# Fitting a minibinder to a Streptomyces DUF2383 protein

This site poses a problem of mixed chemistry. Its helices and a nearby loop put acids, arginines and histidines right beside aliphatic side chains and tryptophans, so a binder has to cover nonpolar surface without stranding polar groups. The target was a DUF2383 domain-containing protein from Streptomyces, possibly one domain of it, and the binder had 68 residues.

Target sequence: MSLEPLLRALHDAEHALAQHFEDVAAEHRAEHEVHHVARDLARWSLRHAEALAVFSGRGVGEHAVRRVPADGYPHAVLRRERRLCLLNDLRQVHLHATAVAVDWEMLSQAAQALRRPELQRLAADCRPETLRQTAWAQGQLTVLSPQLLTVAPGG

Starting binder: MDEDLTYAEIFYYAREIAREDPDFARRYNRILKKMSRLYDLSDEETDRLFEALARELLEYIRRYFRRR

The two are predicted to dock like this:
């Protein structure tokens, strides 16, 4: 019967993920790869959201406001430990993109079962890019975690 | 930057290749070190130098795929 709830949720989640990557890029301009790559990745999520708008019952630019989760360490701690801020932001955007990738897999399987080839194609086009978003964030954490967690704080 | 690849694509391929090819990994890490030393410059100069380093990395990526 209806994939509309999933399509709406995924549309809104991709908008939220785009904002999440923009926030990461803005907060970490001195981390040049993070700054430039996160901005590119935000644009990928916006393209996904625009493509989903056709099916979600939302107009272009219309979406439920989804706030980037303000979890992890308290703001006071993060202010004093900027290295931890970067790691926390990468952790959170990785989890966010991973959840979106799961939603794309669910859409892909449901579209196949319902024989909706346009939705199957949409998921086949978008899910690999979402997986690349997760892979980028995880790659950053793999490289930066030992550098930032095991070296004395600098200044 | 070449319209063929975005920064996200360049770093994605570079990281994937570096996992498999130690010689590429050394070149990749050298470029990362140069990028980490971009400070005390205007944002415009920093972006220009970052782009030049990213283009060098793209050249290594292209060489890698041509050999395969």
């Amino acid at each position: 019967m209806s994939l509309e709830p999933l399509l709406r949720a995924l549309h809104d989640a991709e908008h939220a993920l785009a904002q999440h990557f923009e926030d990461v890029a803005a907060e970490h301009r001195a981390e040049h790869e993070v700054h430039h790559v996160a901005r590119d990745l935000a644009r990928w999520s916006l393209r996904h959201a625009e493509a989903l708008a056709v099916f979600s019952g939302r107009g272009v630019g219309e979406h439920a406001v989804r706030r980037v989760p303000a979890d992890g360490y308290p703001h006071a701690v993060l202010r004093r430990e900027r290295r931890l801020c970067l790691l926390n932001d990468l952790r959170q955007v990785h989890l966010h993109a991973t959840a979106v990738a799961v939603d794309w897999e669910m859409l892909s399987q449901a579209a196949q079962a319902l024989r909706r080839p346009e939705l199957q194609r949409l998921a086949a086009d978008c899910r690999p890019e979402t997986l690349r978003q997760t892979a980028w964030a995880q790659g950053q954490l793999t490289v930066l975690s030992p550098q930032l967690l095991t070296v004395a704080p600098g200044g | 930057m070449d319209e063929d690849l975005t920064y996200a694509e360049i770093f994605y391929y570079a990281r994937e290749i570096a996992r498999e090819d130690p010689d590429f990994a050394r070149r990749y890490n050298r470029i990362l070190k140069k990028m980490s030393r971009l400070y005390d410059l205007s944002d415009e100069e920093t972006d220009r130098l970052f782009e030049a380093l990213a283009r060098e990395l793209l050249e290594y990526i292209r060489r890698y795929f041509r050999r395969r």

All structures and outcomes here came from computational prediction, and none was confirmed by experiment.

At the start, the binder's first helix lay along target E33 to W44 and reached R132, while its third helix and the preceding loop faced target R29, H32 and H36. A script chose the replacements, and each candidate was compared with the parent sequence, meaning the best design up to that point.

## Candidate 1: Y12W/T46E

Y12W/T46E was predicted to be helpful and became the parent sequence. In the binder's first helix, Y12 had rested on target R132, and the larger tryptophan reached A135 as well. In the third helix, T46 had simply leaned on target H32. Glutamate kept that contact, hydrogen-bonded to H32 and H36, and formed a salt bridge with R29. Either the broader ring or the well-placed acid could have produced the gain.

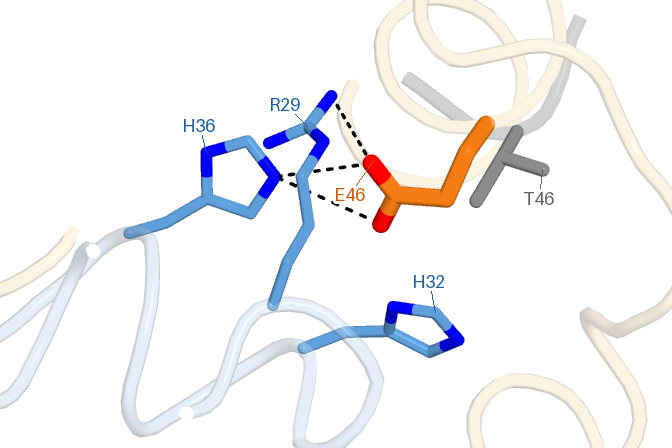
T46E beside target R29, H32 and H36, with the old side chain in gray, the new one in orange and target residues in blue. Each close-up shows one of several predicted models, with close polar atoms joined by dashes; the text follows the consensus of the predictions, so the two can differ.

## Candidate 2: F11H/L32V/F50G

F11H/L32V/F50G scored below the parent sequence. Histidine at binder position 11 still met target E33 and V37, and position 32 still only grazed E33. The obvious change was in the third helix, where F50 had covered target H32, E33 and H36 but glycine hardly reached H32. Binder T6, Y7 and M35 picked up contacts, while E46 lost its salt bridge and L38 and D43 lost backbone hydrogen bonds. Removing the F50 ring was a plausible cause, though it was not isolated.

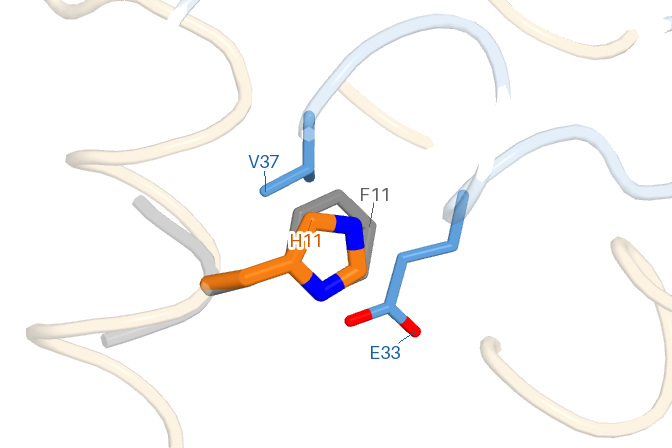
F11H with target E33 and V37.

## Candidate 3: L38I

L38I brought a large predicted gain and was carried forward. This binder loop residue lay against target H32 and made a backbone hydrogen bond with it, both before and after. Elsewhere, binder E46 lost its salt bridge to R29 and its hydrogen bond to H32, and D43 lost a backbone hydrogen bond to R29. The contacts therefore did not explain the gain. Perhaps the beta-branched isoleucine suited the loop's shape better.

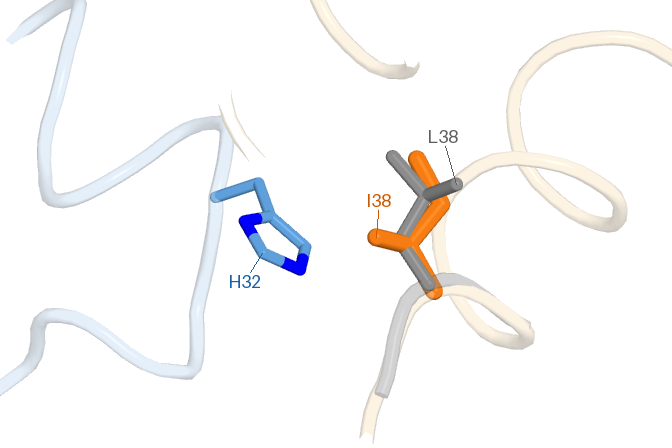
L38I next to target H32.

## Candidate 4: A8S/D43N/F50L

A8S/D43N/F50L was predicted to destabilize the complex severely. The binder could not be placed reliably, so only the old contacts offered clues. Binder A8 had nestled against target D40, L41 and W44, D43 had paired with R29, and F50 had covered H32, E33 and H36. The replacements put a hydroxyl in a partly nonpolar spot, neutralized a salt bridge partner and removed an aromatic face, any of which might have hurt.

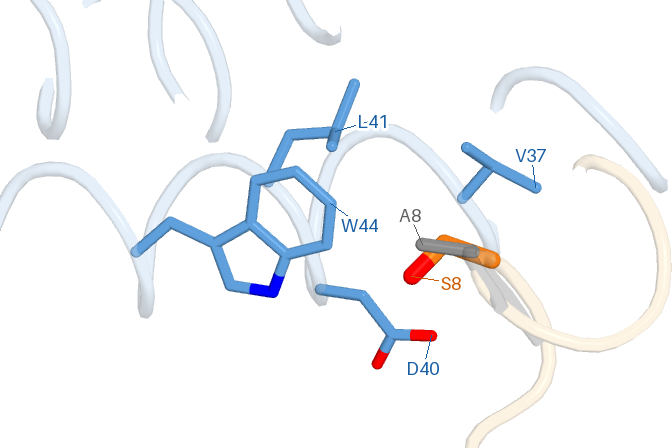
A8S, laid onto the earlier design's pose, among target V37, D40, L41 and W44.

## Candidate 5: F11Y/R15I/F50Y

With F11Y/R15I/F50Y, predicted binding was sharply reduced, and no dependable binding geometry emerged. In the parent sequence, binder R15 formed a salt bridge with target E33, which isoleucine could not do. Binder F11 and F50 also touched E33, and each now carried a hydroxyl needing room and a partner. The combination could not show whether tyrosine alone would be tolerated at either position.

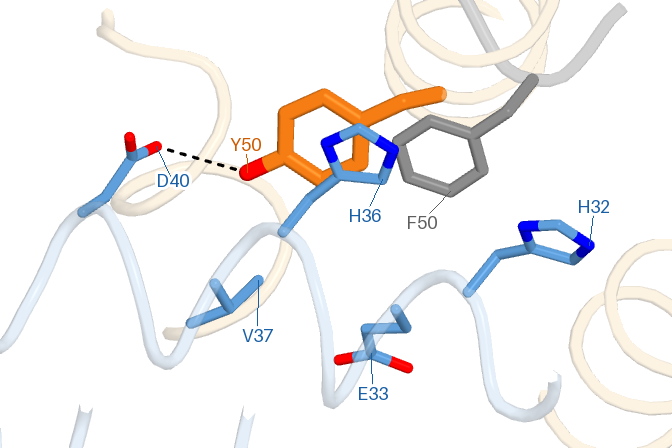
F50Y near target H32, E33, H36, V37 and D40.

## Candidate 6: E46A

E46A on its own caused a large predicted loss. Binder E46 had been lying against target H32, which alanine could scarcely reach. Since the glutamate's salt bridge had already disappeared in candidate 3, the result suggested that its contact with the histidine mattered in its own right. Its charge may also have helped near target R29.

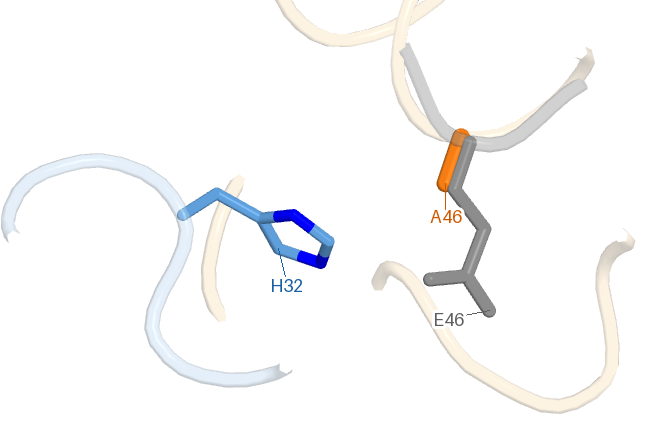
E46A opposite target H32.

## Candidate 7: M35I

M35I was predicted to be harmless but offered no advantage, so it was not kept. In the binder's second helix, methionine had only brushed target H32, whereas isoleucine sat firmly against it. With binder I38, E46 and F50 already around that ring, further contact may have had little to add.

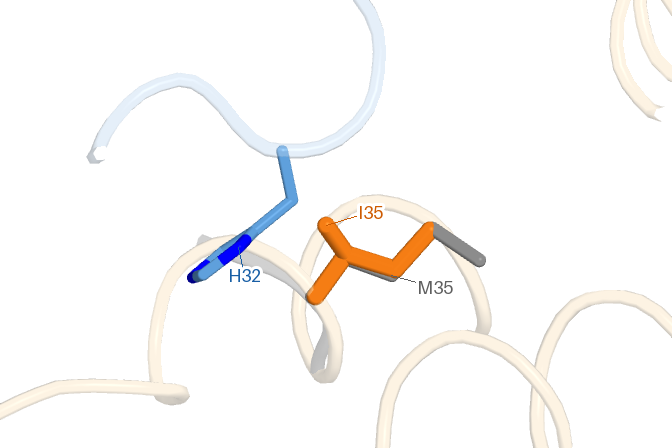
M35I alongside target H32.

## Candidate 8: Y7H/A8V/F11H

Y7H/A8V/F11H scored far below the parent sequence and left the binder's position uncertain. All three replacements fell in the first helix, where Y7 had lain on target H36, F11 on E33 and V37, and both Y7 and A8 had made backbone hydrogen bonds with D40. Valine may have crowded that close approach, while the histidines offered less nonpolar surface than the rings they replaced.

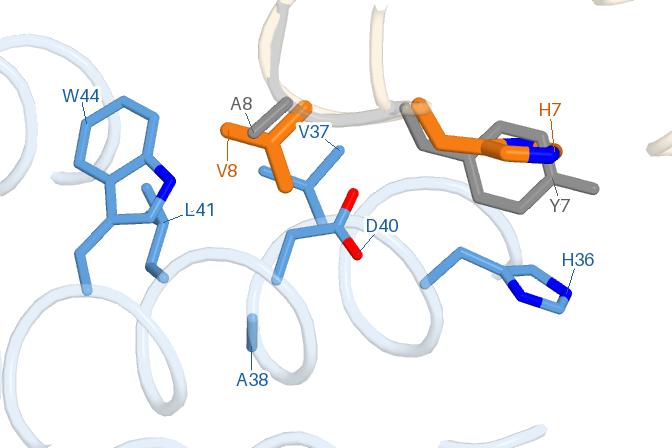
A8V and Y7H, laid onto the earlier design's pose, with target H36, V37, D40, L41 and W44.

## Candidate 9: L5M/T6D/D40G

L5M/T6D/D40G was predicted to stabilize the complex and became the new parent sequence. Binder loop positions 5 and 40 had no lasting target contact before or after. Position 6, also in a loop, went from grazing target D40 to resting against it and hydrogen-bonding to W44. Binder E9 also gained contact with W44, while A8 lost its packing against target D40.

An aspartate can accept a hydrogen bond from the tryptophan's ring NH, which may have outweighed the nearby like charge of target D40. Indirect effects of the other two replacements remained possible.

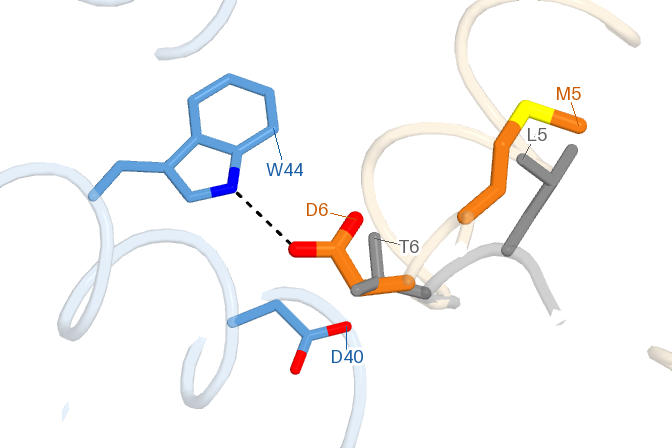
T6D and L5M, shown with target D40 and W44.

## Candidate 10: L32Y

L32Y left predicted binding essentially unchanged and was not adopted. Leucine in the binder's second helix had been at the edge of contact with target E33, and tyrosine formed a hydrogen bond to it. Such a bond often gains little, because both partners give up water to make it.

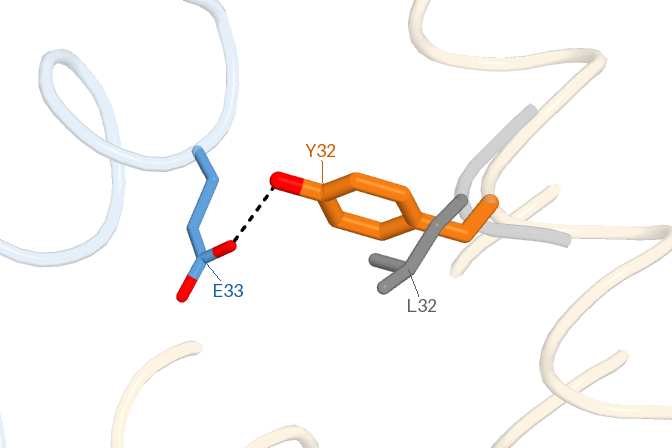
L32Y with target E33.

## Candidate 11: W12Q

W12Q was predicted to be very harmful. Glutamine at binder position 12 still touched target R132 but no longer reached A135, and binder E9 lost contact with W44. A broad, rigid indole probably covered the arginine and the neighboring alanine better than a flexible amide could. This supported the value of W12, although it did not measure its advantage over the original tyrosine.

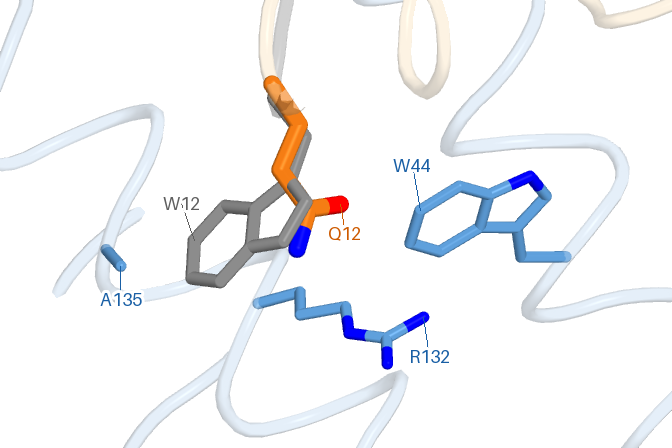
W12Q near target W44, R132 and A135.

## Candidate 12: D6E/E46W

A large predicted loss followed D6E/E46W. Glutamate at binder position 6 preserved the aspartate's contacts and added a salt bridge to target R43, and A8 regained its packing against target D40. Tryptophan at binder position 46 still lay on target H32, but I38 lost both its packing and its backbone hydrogen bond there, and E9 left W44. The bulky ring may have displaced the I38 loop, though D6E could not be cleared of blame.

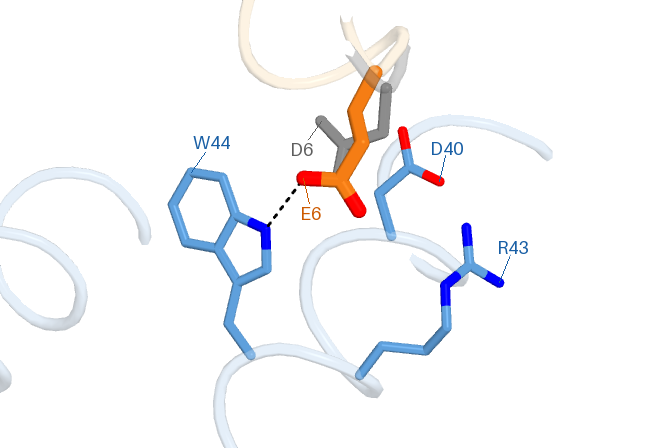
D6E with target D40, R43 and W44.

## Candidate 13: A8Q/F11L/M35Q

A8Q/F11L/M35Q scored far below the parent sequence, with no trustworthy model of the complex. Glutamine put a long polar side chain where binder A8 had fitted against target L41 and W44, and leucine replaced the F11 ring over E33 and V37. Binder M35 had been only marginally in touch with H32, making the first-helix replacements the likelier causes.

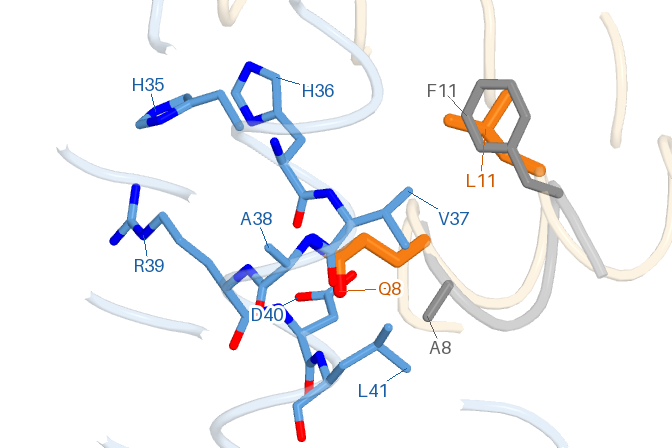
A8Q and F11L, laid onto the earlier design's pose, beside the target stretch from H35 to L41.

## Candidate 14: F50D

F50D reduced predicted binding. Aspartate in the binder's third helix touched and hydrogen-bonded to target H32 and H36, but gave up the phenylalanine's contact with E33. Neighboring binder D47 lost its hold on H36, while Y7 gained contact with V37 and M35 with H32. The new acid apparently took over from D47 at the histidine, and its hydrogen bonds did not seem to repay the loss of an aromatic face.

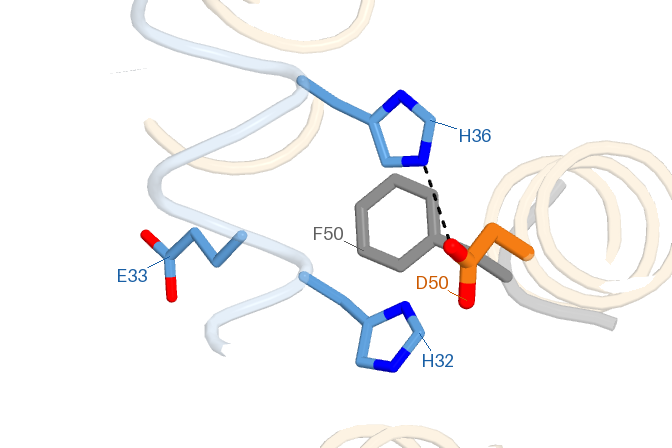
F50D among target H32, E33 and H36.

## Candidate 15: L58E/E59T

L58E/E59T made no real difference to predicted binding and was left behind. Both positions lay in the binder's third helix without persistent target contacts, before or after, which probably explained the tolerance. Binder E9 lost its contact with target W44, suggesting that this contact was dispensable.

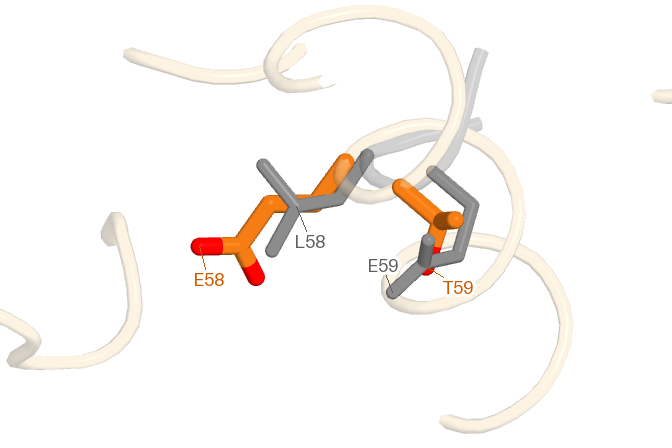
L58E and E59T, with no target residue close enough to be drawn.

## Candidate 16: D2S

D2S was predicted to be harmless, and the parent sequence stayed as it was. Neither aspartate nor serine engaged the target consistently from this loop at the binder's N-terminus, so removing the charge had no evident interaction to disturb.

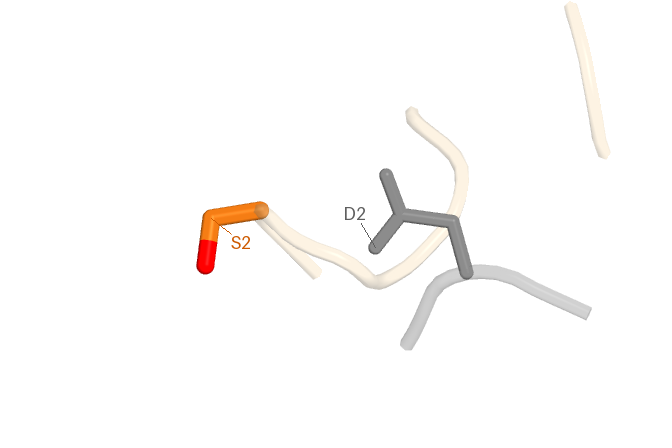
D2S, with the old binder laid onto the new pose and no target residue near enough to draw.

## Candidate 17: Y7R/D43N/F50E

Y7R/D43N/F50E was predicted to destabilize the complex greatly, and the binder found no convincing placement. Binder Y7 had lain across target H36 and D40, D43 had formed a salt bridge with R29, and F50 had covered H32, E33 and H36. Two rings gave way to flexible charged chains, one of them an acid near target E33, and the R29 partner lost its charge. Their separate costs could not be resolved.

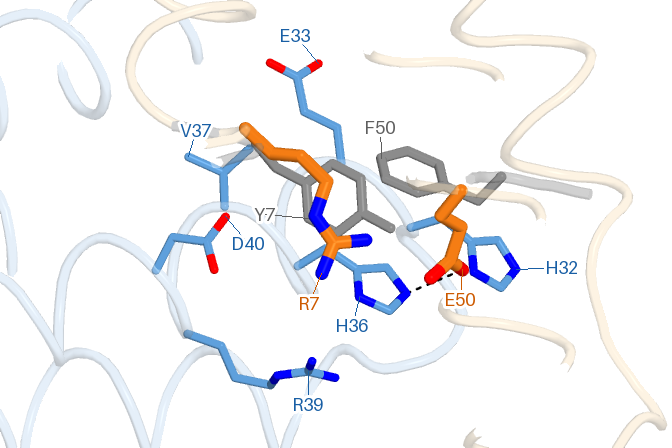
F50E and Y7R with target H32, E33, H36, V37 and D40.

## Candidate 18: A8L/F11H

Predicted binding fell steeply with A8L/F11H, again without a reliable bound structure. Binder A8 had sat against target L41 and W44, and F11 against E33 and V37. Histidine at position 11 had preserved those contacts in candidate 2, albeit in an earlier background, so suspicion fell more on leucine overfilling the alanine's space. Position 8 was never replaced alone, however.

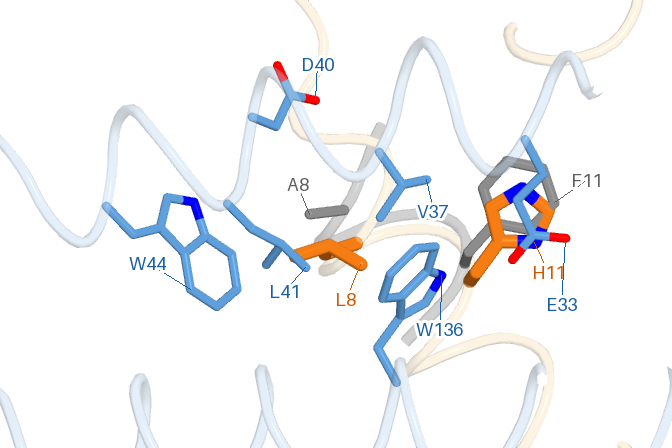
A8L and F11H, laid onto the earlier design's pose, near target E33, V37, D40, L41, W44 and W136.

## Candidate 19: D43E

D43E scored level with the parent sequence and was not retained. Both acids, in the binder's third helix, lay against target R29 and formed a salt bridge with it. The flexible arginine could presumably accommodate the extra methylene.

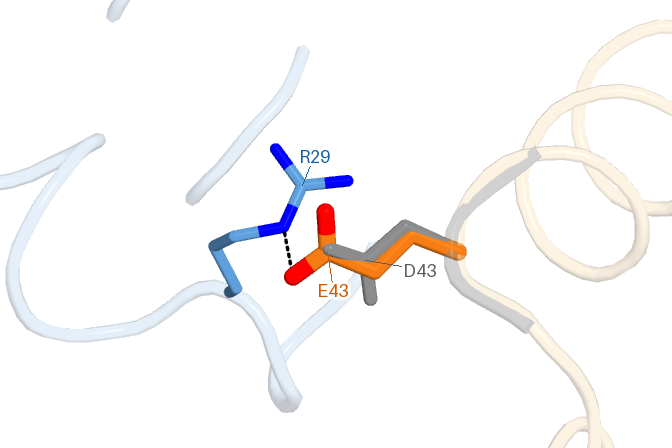
D43E facing target R29.

## The resulting design

The best design overall was candidate 9, which carried L5M/T6D/Y12W/L38I/D40G/T46E. It scored far above the starting binder, and its interface was predicted with confidence.

Final binder: MDEDMDYAEIFWYAREIAREDPDFARRYNRILKKMSRIYGLSDEEEDRLFEALARELLEYIRRYFRRR

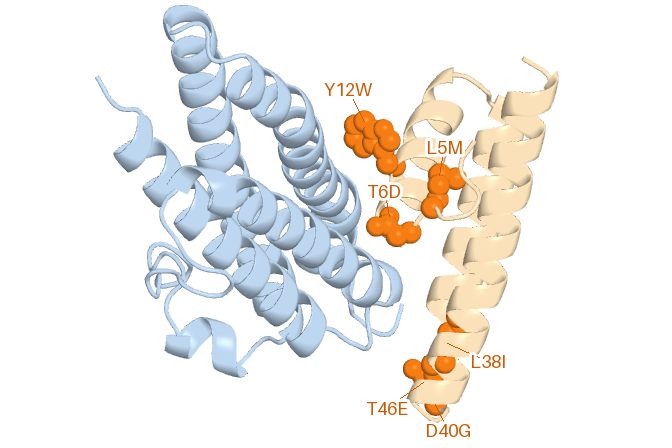
The whole final complex, with the target in pale blue, the binder in pale orange and the side chains that differ from the start as orange spheres.

## What this target wants from a binder

Along the binder's first helix, the predictions favored a broad aromatic at position 12, with tryptophan covering target R132 and A135. They also favored keeping Y7 over target H36 and D40, a small A8 against L41 and W44, F11 over E33 and V37, and R15 paired with E33, although those four were only replaced in combinations. An aspartate at binder position 6, hydrogen-bonded to target W44, belonged to a favorable set of replacements.

Around target H32, the best-supported binder residues were isoleucine at 38, glutamate at 46 and phenylalanine at 50. Target R29 was met by acids at binder positions 43 and 47, with aspartate or glutamate serving equally at 43.

The predictions argued against shrinking position 46 to alanine or trading the rings at 12 and 50 for small polar groups, and more tentatively against larger side chains at 8 or tryptophan at 46. Extra contacts from binder positions 32 and 35 brought no predicted benefit, and new hydrogen bonds or salt bridges did not rescue designs that gave up existing packing.